The starting design is an 87-residue minibinder against a DUF6968 domain-containing protein from Nitrobacteraceae.

Target sequence: MLIAERILRLQRGDTHHGVPVRVFLPVAGQAAWSCGWEIHWPGSIRSGTALGHDALQALVLALQAIGAQLYASDAHAAGELSWTNGRRGYGVPVSRLIRDRLEGDDAETL

Starting design: SRRELDPPPREVLEERVRELEEIYRRVLRRVERTGDPEGKRLLRAIEEVREGLLRAIEDPDFLLSEAGRDVQIAIEYILAAAYRLLR

Predicted complex (target, then binder):
């Protein structure tokens, strides 16, 4: 069941696309709570399921998984992706884990 | 549609391992041709996350641990970064 959606803007040259980002109702399983998520890129859908101890933890992890996908994407690297005009960020939480790794790698390579 | 209470973590994890192994091979071929330093770093990162997933397959509770929750996030970043490199 879809519970939240954000539509990002993807600009490539003169072309604009909407990129729906979706989060689904957390579901209790026998061993864990699961929370589905989707990113609807033009021509493809990236999806996954986050697992947590409870519904809130699974939900936060799903949002962080979306953040990881967005910040690692070529659309982000090329500056083509935005949520609101002229603003940084996509309004989802970003794990310190991925931020620290990127900074370290950039410092060593660049 | 058929409803499962909880998809088997093992089957889901095994599919992710197969995806990482395929991506590893593609990144390796690129690094062998070009020596790309970003590709070399991605190969190491893919190996680390794959090890974490293998641990989760052996111990289903691992993914709920702090380290296992980090693996859940790292795999998404690393897969997206690898697909970007391979474009």
């Amino acid at each position: 069941m879809l519970i939240a959606e954000r539509i990002l803007r993807l600009q490539r040259g003169d072309t604009h696309h909407g990129v729906p980002v979706r989060v689904f109702l957390p579901v209790a399983g026998q061993a864990a709570w699961s929370c589905g998520w989707e990113i609807h890129w033009p021509g493809s859908i990236r999806s996954g399921t986050a697992l947590g101890h409870d519904a809130l933890q699974a939900l936060v992890l799903a949002l962080q998984a979306i953040g990881a996908q967005l910040y690692a994407s070529d659309a982000h690297a090329a500056g083509e992706l935005s949520w609101t005009n002229g603003r940084r960020g996509y309004g989802v939480p970003v794990s310190r884990l991925i931020r620290d790794r990127l900074e370290g790698d950039d410092a060593e390579t660049l | 549609s058929r409803r499962e209470l909880d998809p088997p973590p093992r089957e889901v994890l095994e599919e992710r391992v197969r995806e990482l192994e395929e991506i590893y091979r593609r990144v390796l071929r690129r690094v062998e041709r070009t020596g790309d330093p970003e590709g070399k770093r991605l190969l190491r990162a893919i190996e680390e996350v794959r090890e974490g997933l293998l641990r989760a397959i052996e111990d289903p509770d691992f993914l709920l641990s702090e380290a296992g929750r980090d693996v859940q996030i790292a795999i998404e970043y690393i897969l997206a970064a690898a697909y970007r490199l391979l474009r």

Binder helix 4 forms most of the interface, laying I73, E76, Y77 and A80 along the target helix that carries L61, A65, Q69 and A72. Binder L64 and Q72 hydrogen-bond to the target backbone at H53 and L51, while binder E19 and R87 form salt bridges with target R46 and D74. All structures and outcomes here reflect a computational prediction of the interface, not a laboratory measurement. Residues below belong to the binder unless assigned to the target.

In step 1, benchmarked against the starting design, A80W ranks far lower for predicted binding. Alanine fits against target Q69 and A72, whereas tryptophan leaves target Q69 for target R46, whose salt bridge with E19 disappears. The large ring probably crowds a closely fitted site.

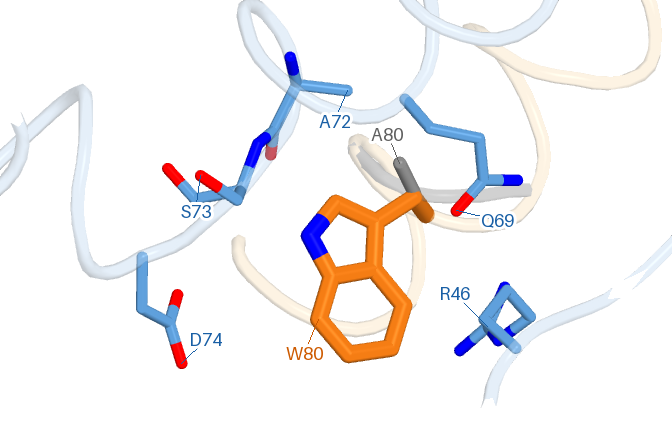
A80W near target R46, Q69 and A72, with the old side chain gray, the new one orange and target residues blue. Each close-up shows one of several predicted models, with close polar atoms joined by dashes; the discussion ignores those that don't recur across predictions.

In step 2, L64I + A80I is a neutral change for predicted binding, so the starting design remains the current lead. I64 trades target A32 for L51 but keeps its backbone hydrogen bond to target H53. I80 still meets target Q69 and A72, although the pose shifts. Position 80 apparently accepts some extra aliphatic bulk.

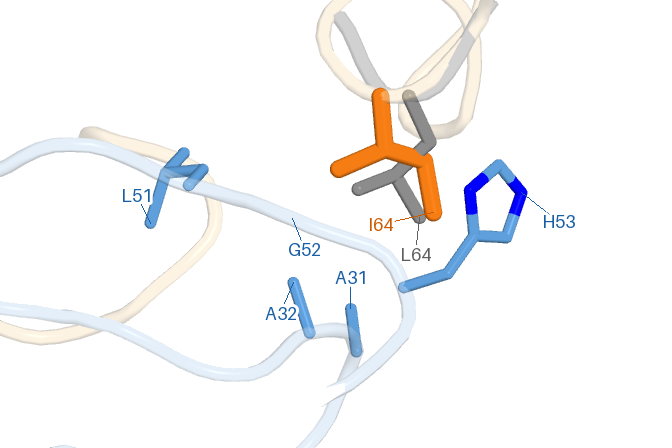
L64I beside target A32, L51, G52 and H53.

In step 3, the modelled interaction of E76H + A80Y loses much of its strength against the current lead. E76 normally rests against target W37 and A65 and hydrogen-bonds to target Q69, but the variant cannot be placed reliably. Either losing the glutamate or putting another large ring at position 80 could be responsible.

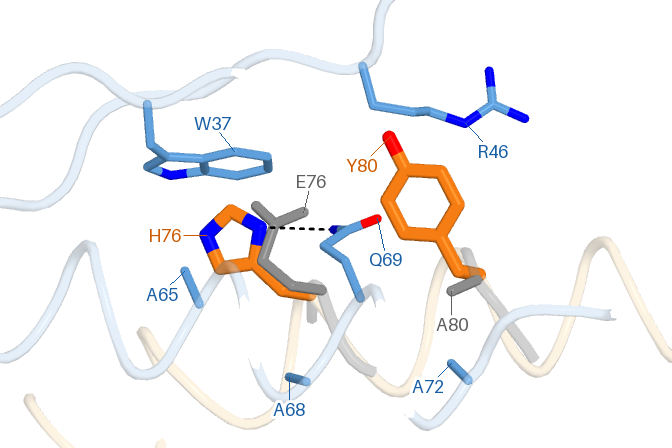
E76H + A80Y with target W37, A65, Q69 and A72.

In step 4, the Q72E variant's predicted engagement with the target fades sharply, and no dependable binding mode emerges. The glutamine amide can donate a hydrogen bond to the backbone of target L51. Glutamate has nearly the same shape but replaces that donor with a charge, which plausibly explains the loss.

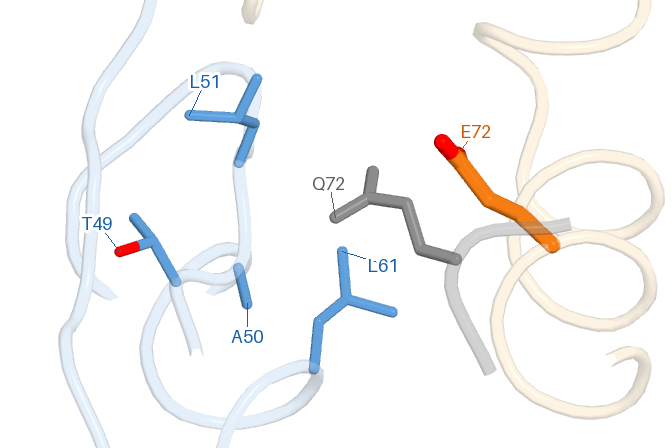
Q72E near target T49, A50, L51 and L61.

In step 5, E22R + E58G is computed to enhance affinity and becomes the current lead. Neither position contacts the target steadily, before or after. Elsewhere, L13 gains contact with target L51 and R16 bonds to the backbone of target S47, while L64 leaves target A32. Helix 1 may settle differently, but the effects of the two mutations cannot be separated.

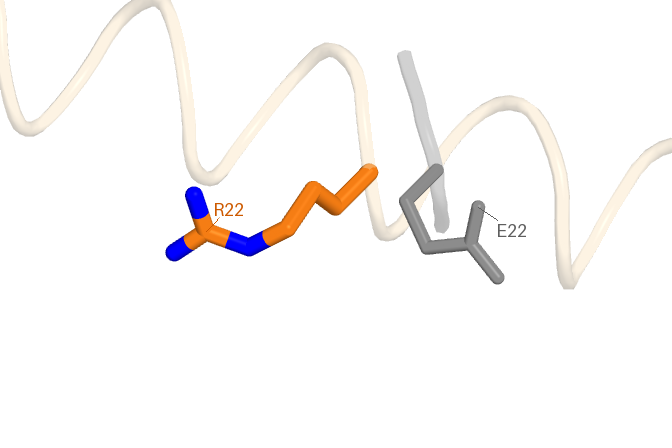
E22R, with no target residue close enough to draw.

In step 6, Y83V + R84H hinders predicted binding. Position 83 exchanges a glancing contact with target R46 for one with target D74, and H84 adds a hydrogen bond to that aspartate, which R84 already touches. However, the pose shifts, and helix 1 loses links to target R46, S47 and L51. These losses seem to outweigh the new contacts.

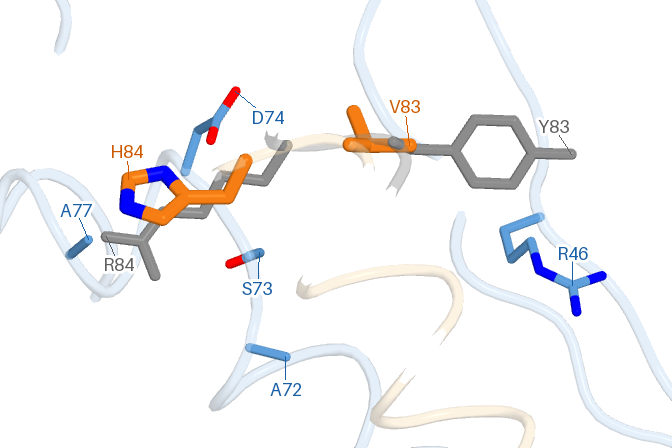
Y83V + R84H near target R46, A72 and D74.

In step 7, R30Y ranks about level with the current lead for predicted binding and is not retained. Neither side chain at this helix 1 position makes a lasting target contact.

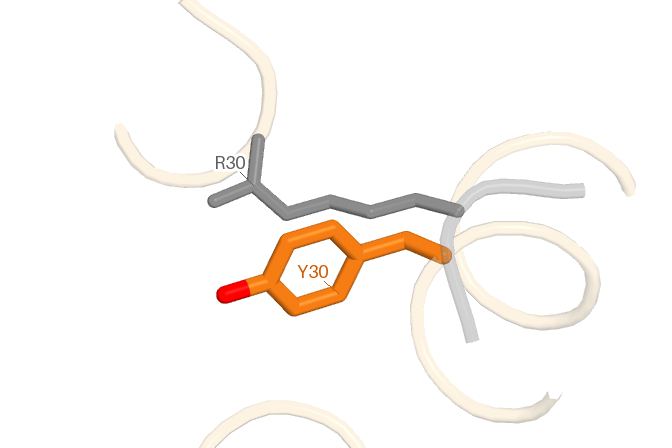
R30Y, with no target residue within drawing range.

In step 8, introducing E4R is a neutral change for modelled binding, and the current lead stands. This loop position has no stable target partner with either charge.

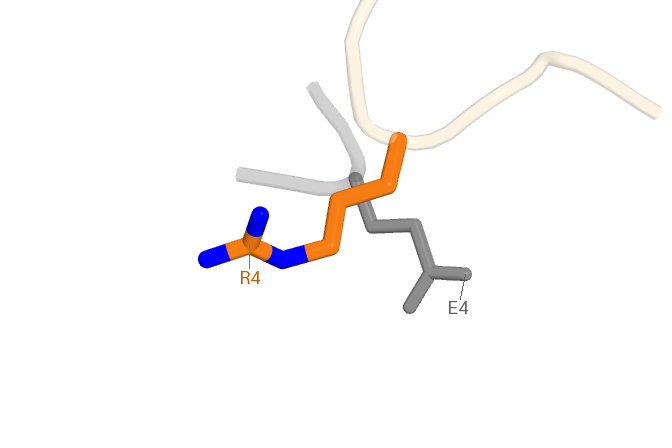
E4R, with no target residue near enough to show.

In step 9, the Y77G variant's computed interaction loses strength against the current lead. Tyrosine covers a hydrophobic patch of target A68, A72, I98 and L102, whereas glycine only grazes the alanines. Lost packing is the likely cause, and glycine may also weaken helix 4.

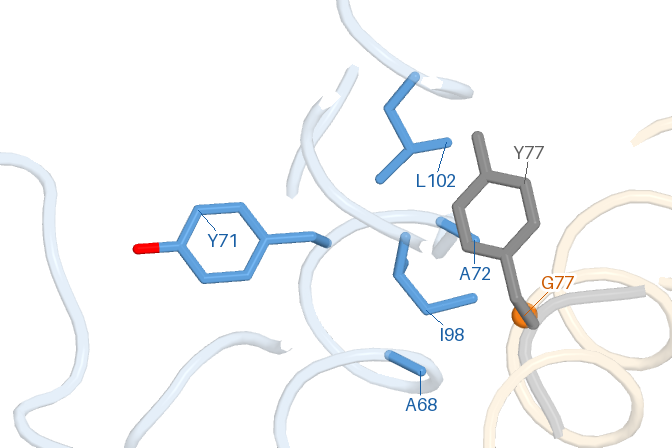
Y77G facing target A68, A72, I98 and L102.

In step 10, engagement by D70E + I73R is expected to fall steeply, and the variant has no well-defined placement. In the current lead, D70 lies against target L97 and I73 nestles among target L61, Q64, A65 and I98. A long, charged arginine probably suits this largely nonpolar pocket poorly, though D70E may contribute.

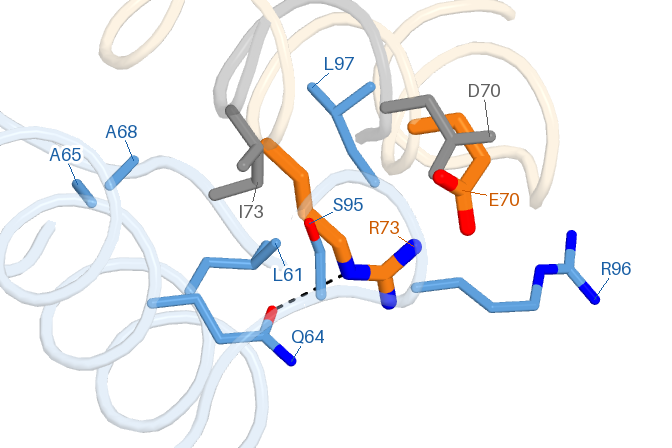
D70E + I73R with target L61, Q64, A65 and L97.

In step 11, I73Y + L79E is predicted to be strongly affinity-reducing, again without a reliable arrangement on the target. Tyrosine may be too large for the pocket that I73 fills. L79 only brushes target R46 and Q69, but a charge there could also disturb the interface or the fold.

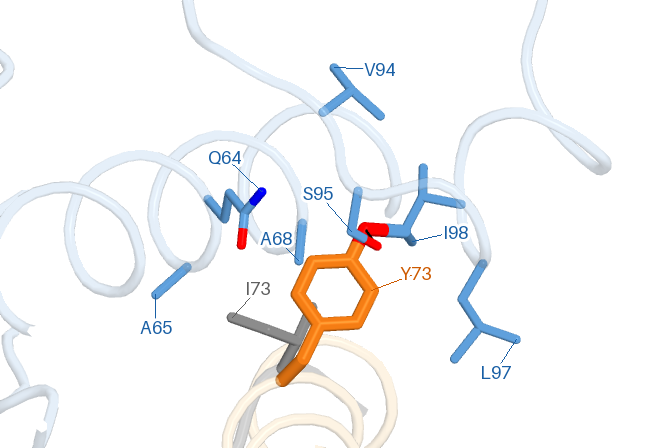
I73Y among target Q64, A65, A68 and I98.

In step 12, P60A greatly helps predicted binding and joins E22R + E58G in the current lead. Proline makes no steady target contact and alanine merely skims target A31, too little to explain the gain. Elsewhere, R3 and D6 gain hydrogen bonds to the backbone of target A31 and Q30, and L64 regains target A32. Removing proline's backbone constraint from helix 3 may let it and the N-terminal loop close around this target loop.

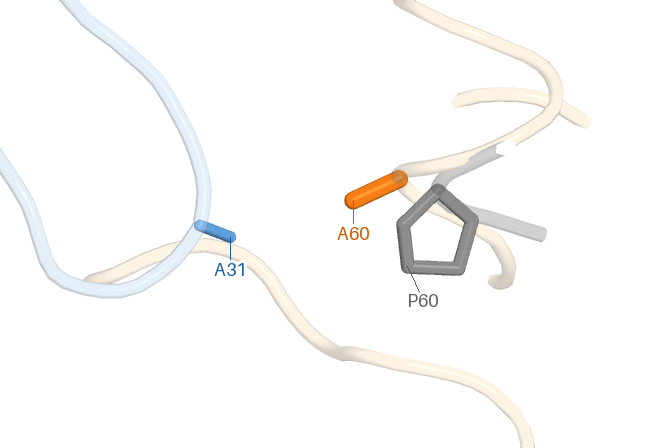
P60A beside target A31.

In step 13, V12Y + L63F ranks far below the current lead for predicted binding. The two positions keep their respective contacts with target T49 and L51, and Y12 adds a hydrogen bond to the backbone of target T49. Yet R3, D6 and R16 all lose their bonds to the target backbone, suggesting that one or both rings displace neighboring segments.

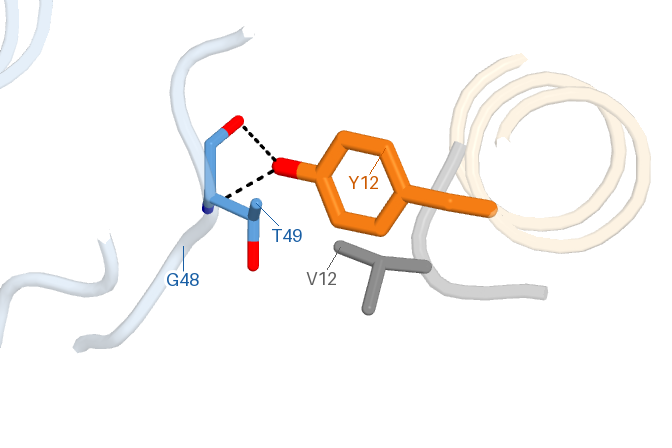
V12Y next to target G48 and T49.

In step 14, R87H is a neutral change for computed binding and is not kept. Histidine gives up the salt bridge to target D74 but also removes a positive charge near target R12. The two effects may cancel.

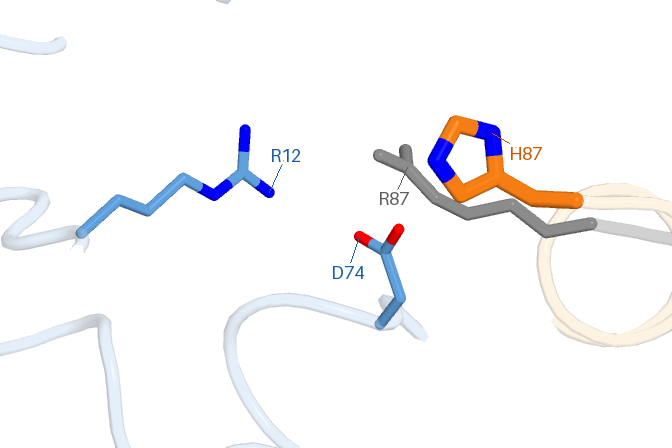
R87H with target R12 and D74.

In step 15, the modelled interaction of V12A + A74R roughly keeps the strength of the current lead without replacing it. A12 retains only a trace of valine's contact with target T49. Position 74 goes from grazing target L97 and L110 to holding a like charge near target R101. Both changes appear tolerable in combination.

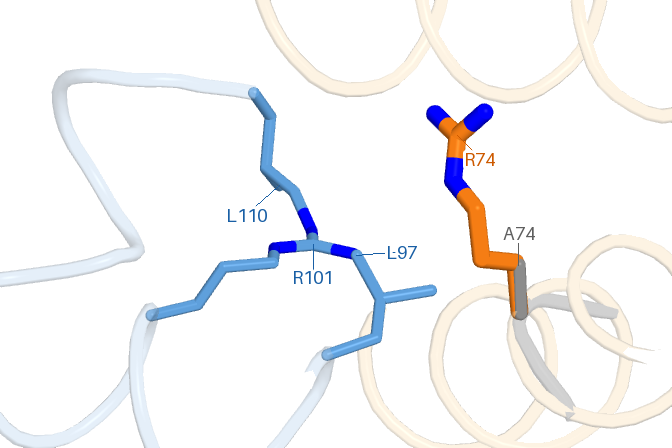
A74R near target L97, R101 and L110.

In step 16, the R69V variant's predicted engagement remains steady, leaving the current lead unchanged. Valine keeps arginine's contact with target L61 but not with target Q57, and I73 slips off target L61. The positive charge at position 69 therefore seems dispensable.

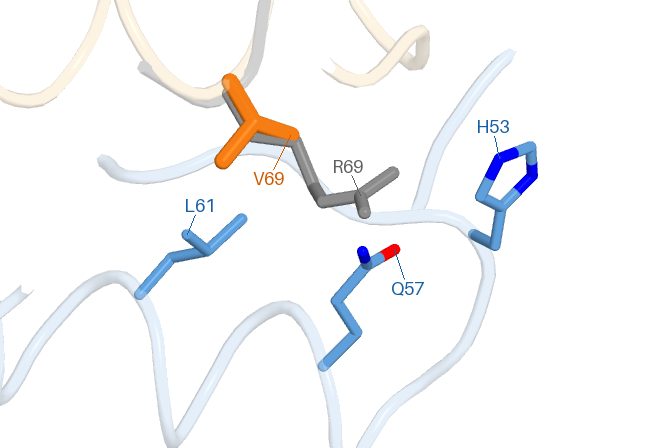
R69V beside target H53, Q57 and L61.

In step 17, L64F is computed to reduce affinity. Phenylalanine still touches target A32, G52 and H53, but the backbone hydrogen bond to target H53 is lost, as are the bonds from R3 and D6. Since isoleucine preserves the bond to target H53, the larger ring probably pushes the backbones apart.

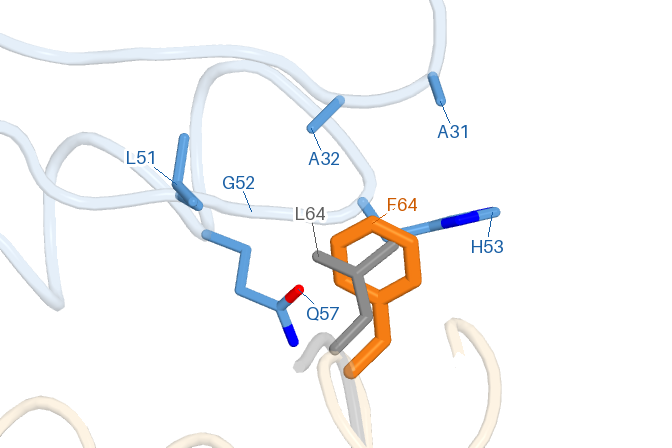
L64F against target A32, G52 and H53.

In step 18, P9G is predicted to be binding-neutral and is not carried forward. Glycine largely gives up proline's contact with target L51, while E4 gains a backbone hydrogen bond to target Q30 that may compensate.

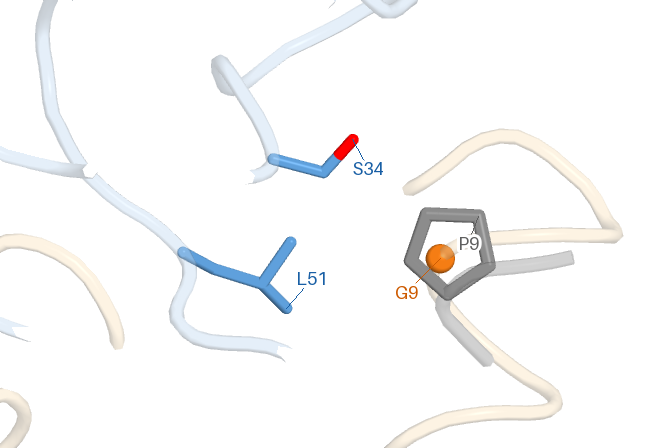
P9G near target S34 and L51.

In step 19, D6T + I73E ranks lower than the current lead for predicted binding. T6 loses aspartate's hold on target G29 and Q30. E73 hydrogen-bonds to target S95 and stays against target Q64 and I98, but leaves target L61 and A65. R3 and L64 also lose their bonds to the target backbone. Either mutation could account for the decline.

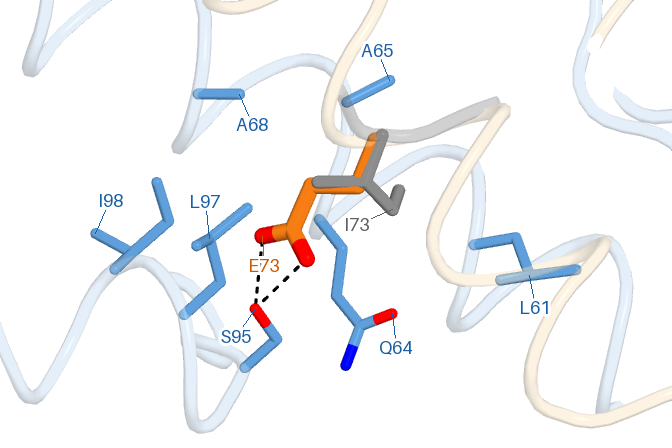
I73E among target L61, Q64, A65, S95 and I98.

The best design overall is E22R + E58G + P60A, which has a confidently modelled interface and ranks far above the start for predicted binding.

Final design: SRRELDPPPREVLEERVRELERIYRRVLRRVERTGDPEGKRLLRAIEEVREGLLRAIGDADFLLSEAGRDVQIAIEYILAAAYRLLR

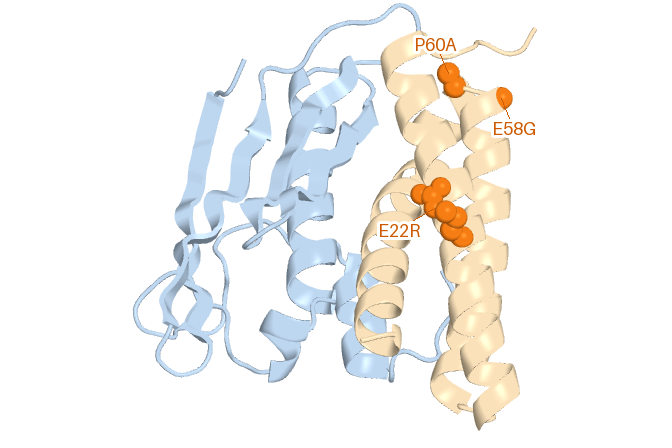
The final complex, with the target pale blue, the binder pale orange and side chains that differ from the start as orange spheres.

Against this target, the predictions favor a closely fitted helix 4, with a hydrogen-bond donor such as glutamine at 72, a large side chain such as tyrosine over the hydrophobic patch at 77, and alanine or a modest aliphatic residue at 80. They also favor keeping I73 and E76, although that evidence comes only from paired mutations. Around this core, they favor leucine or isoleucine at 64, alanine over proline at 60, the R22 and G58 pair, and intact hydrogen bonds from R3, D6, R16 and L64 to the target backbone. Positions 4, 9, 30, 69 and 87 tolerate the substitutions tried. The changes to avoid are glutamate at 72, glycine at 77, aromatic rings at 64 or 80 or at 12 and 63 together, and probably charge or aromatic bulk at 73.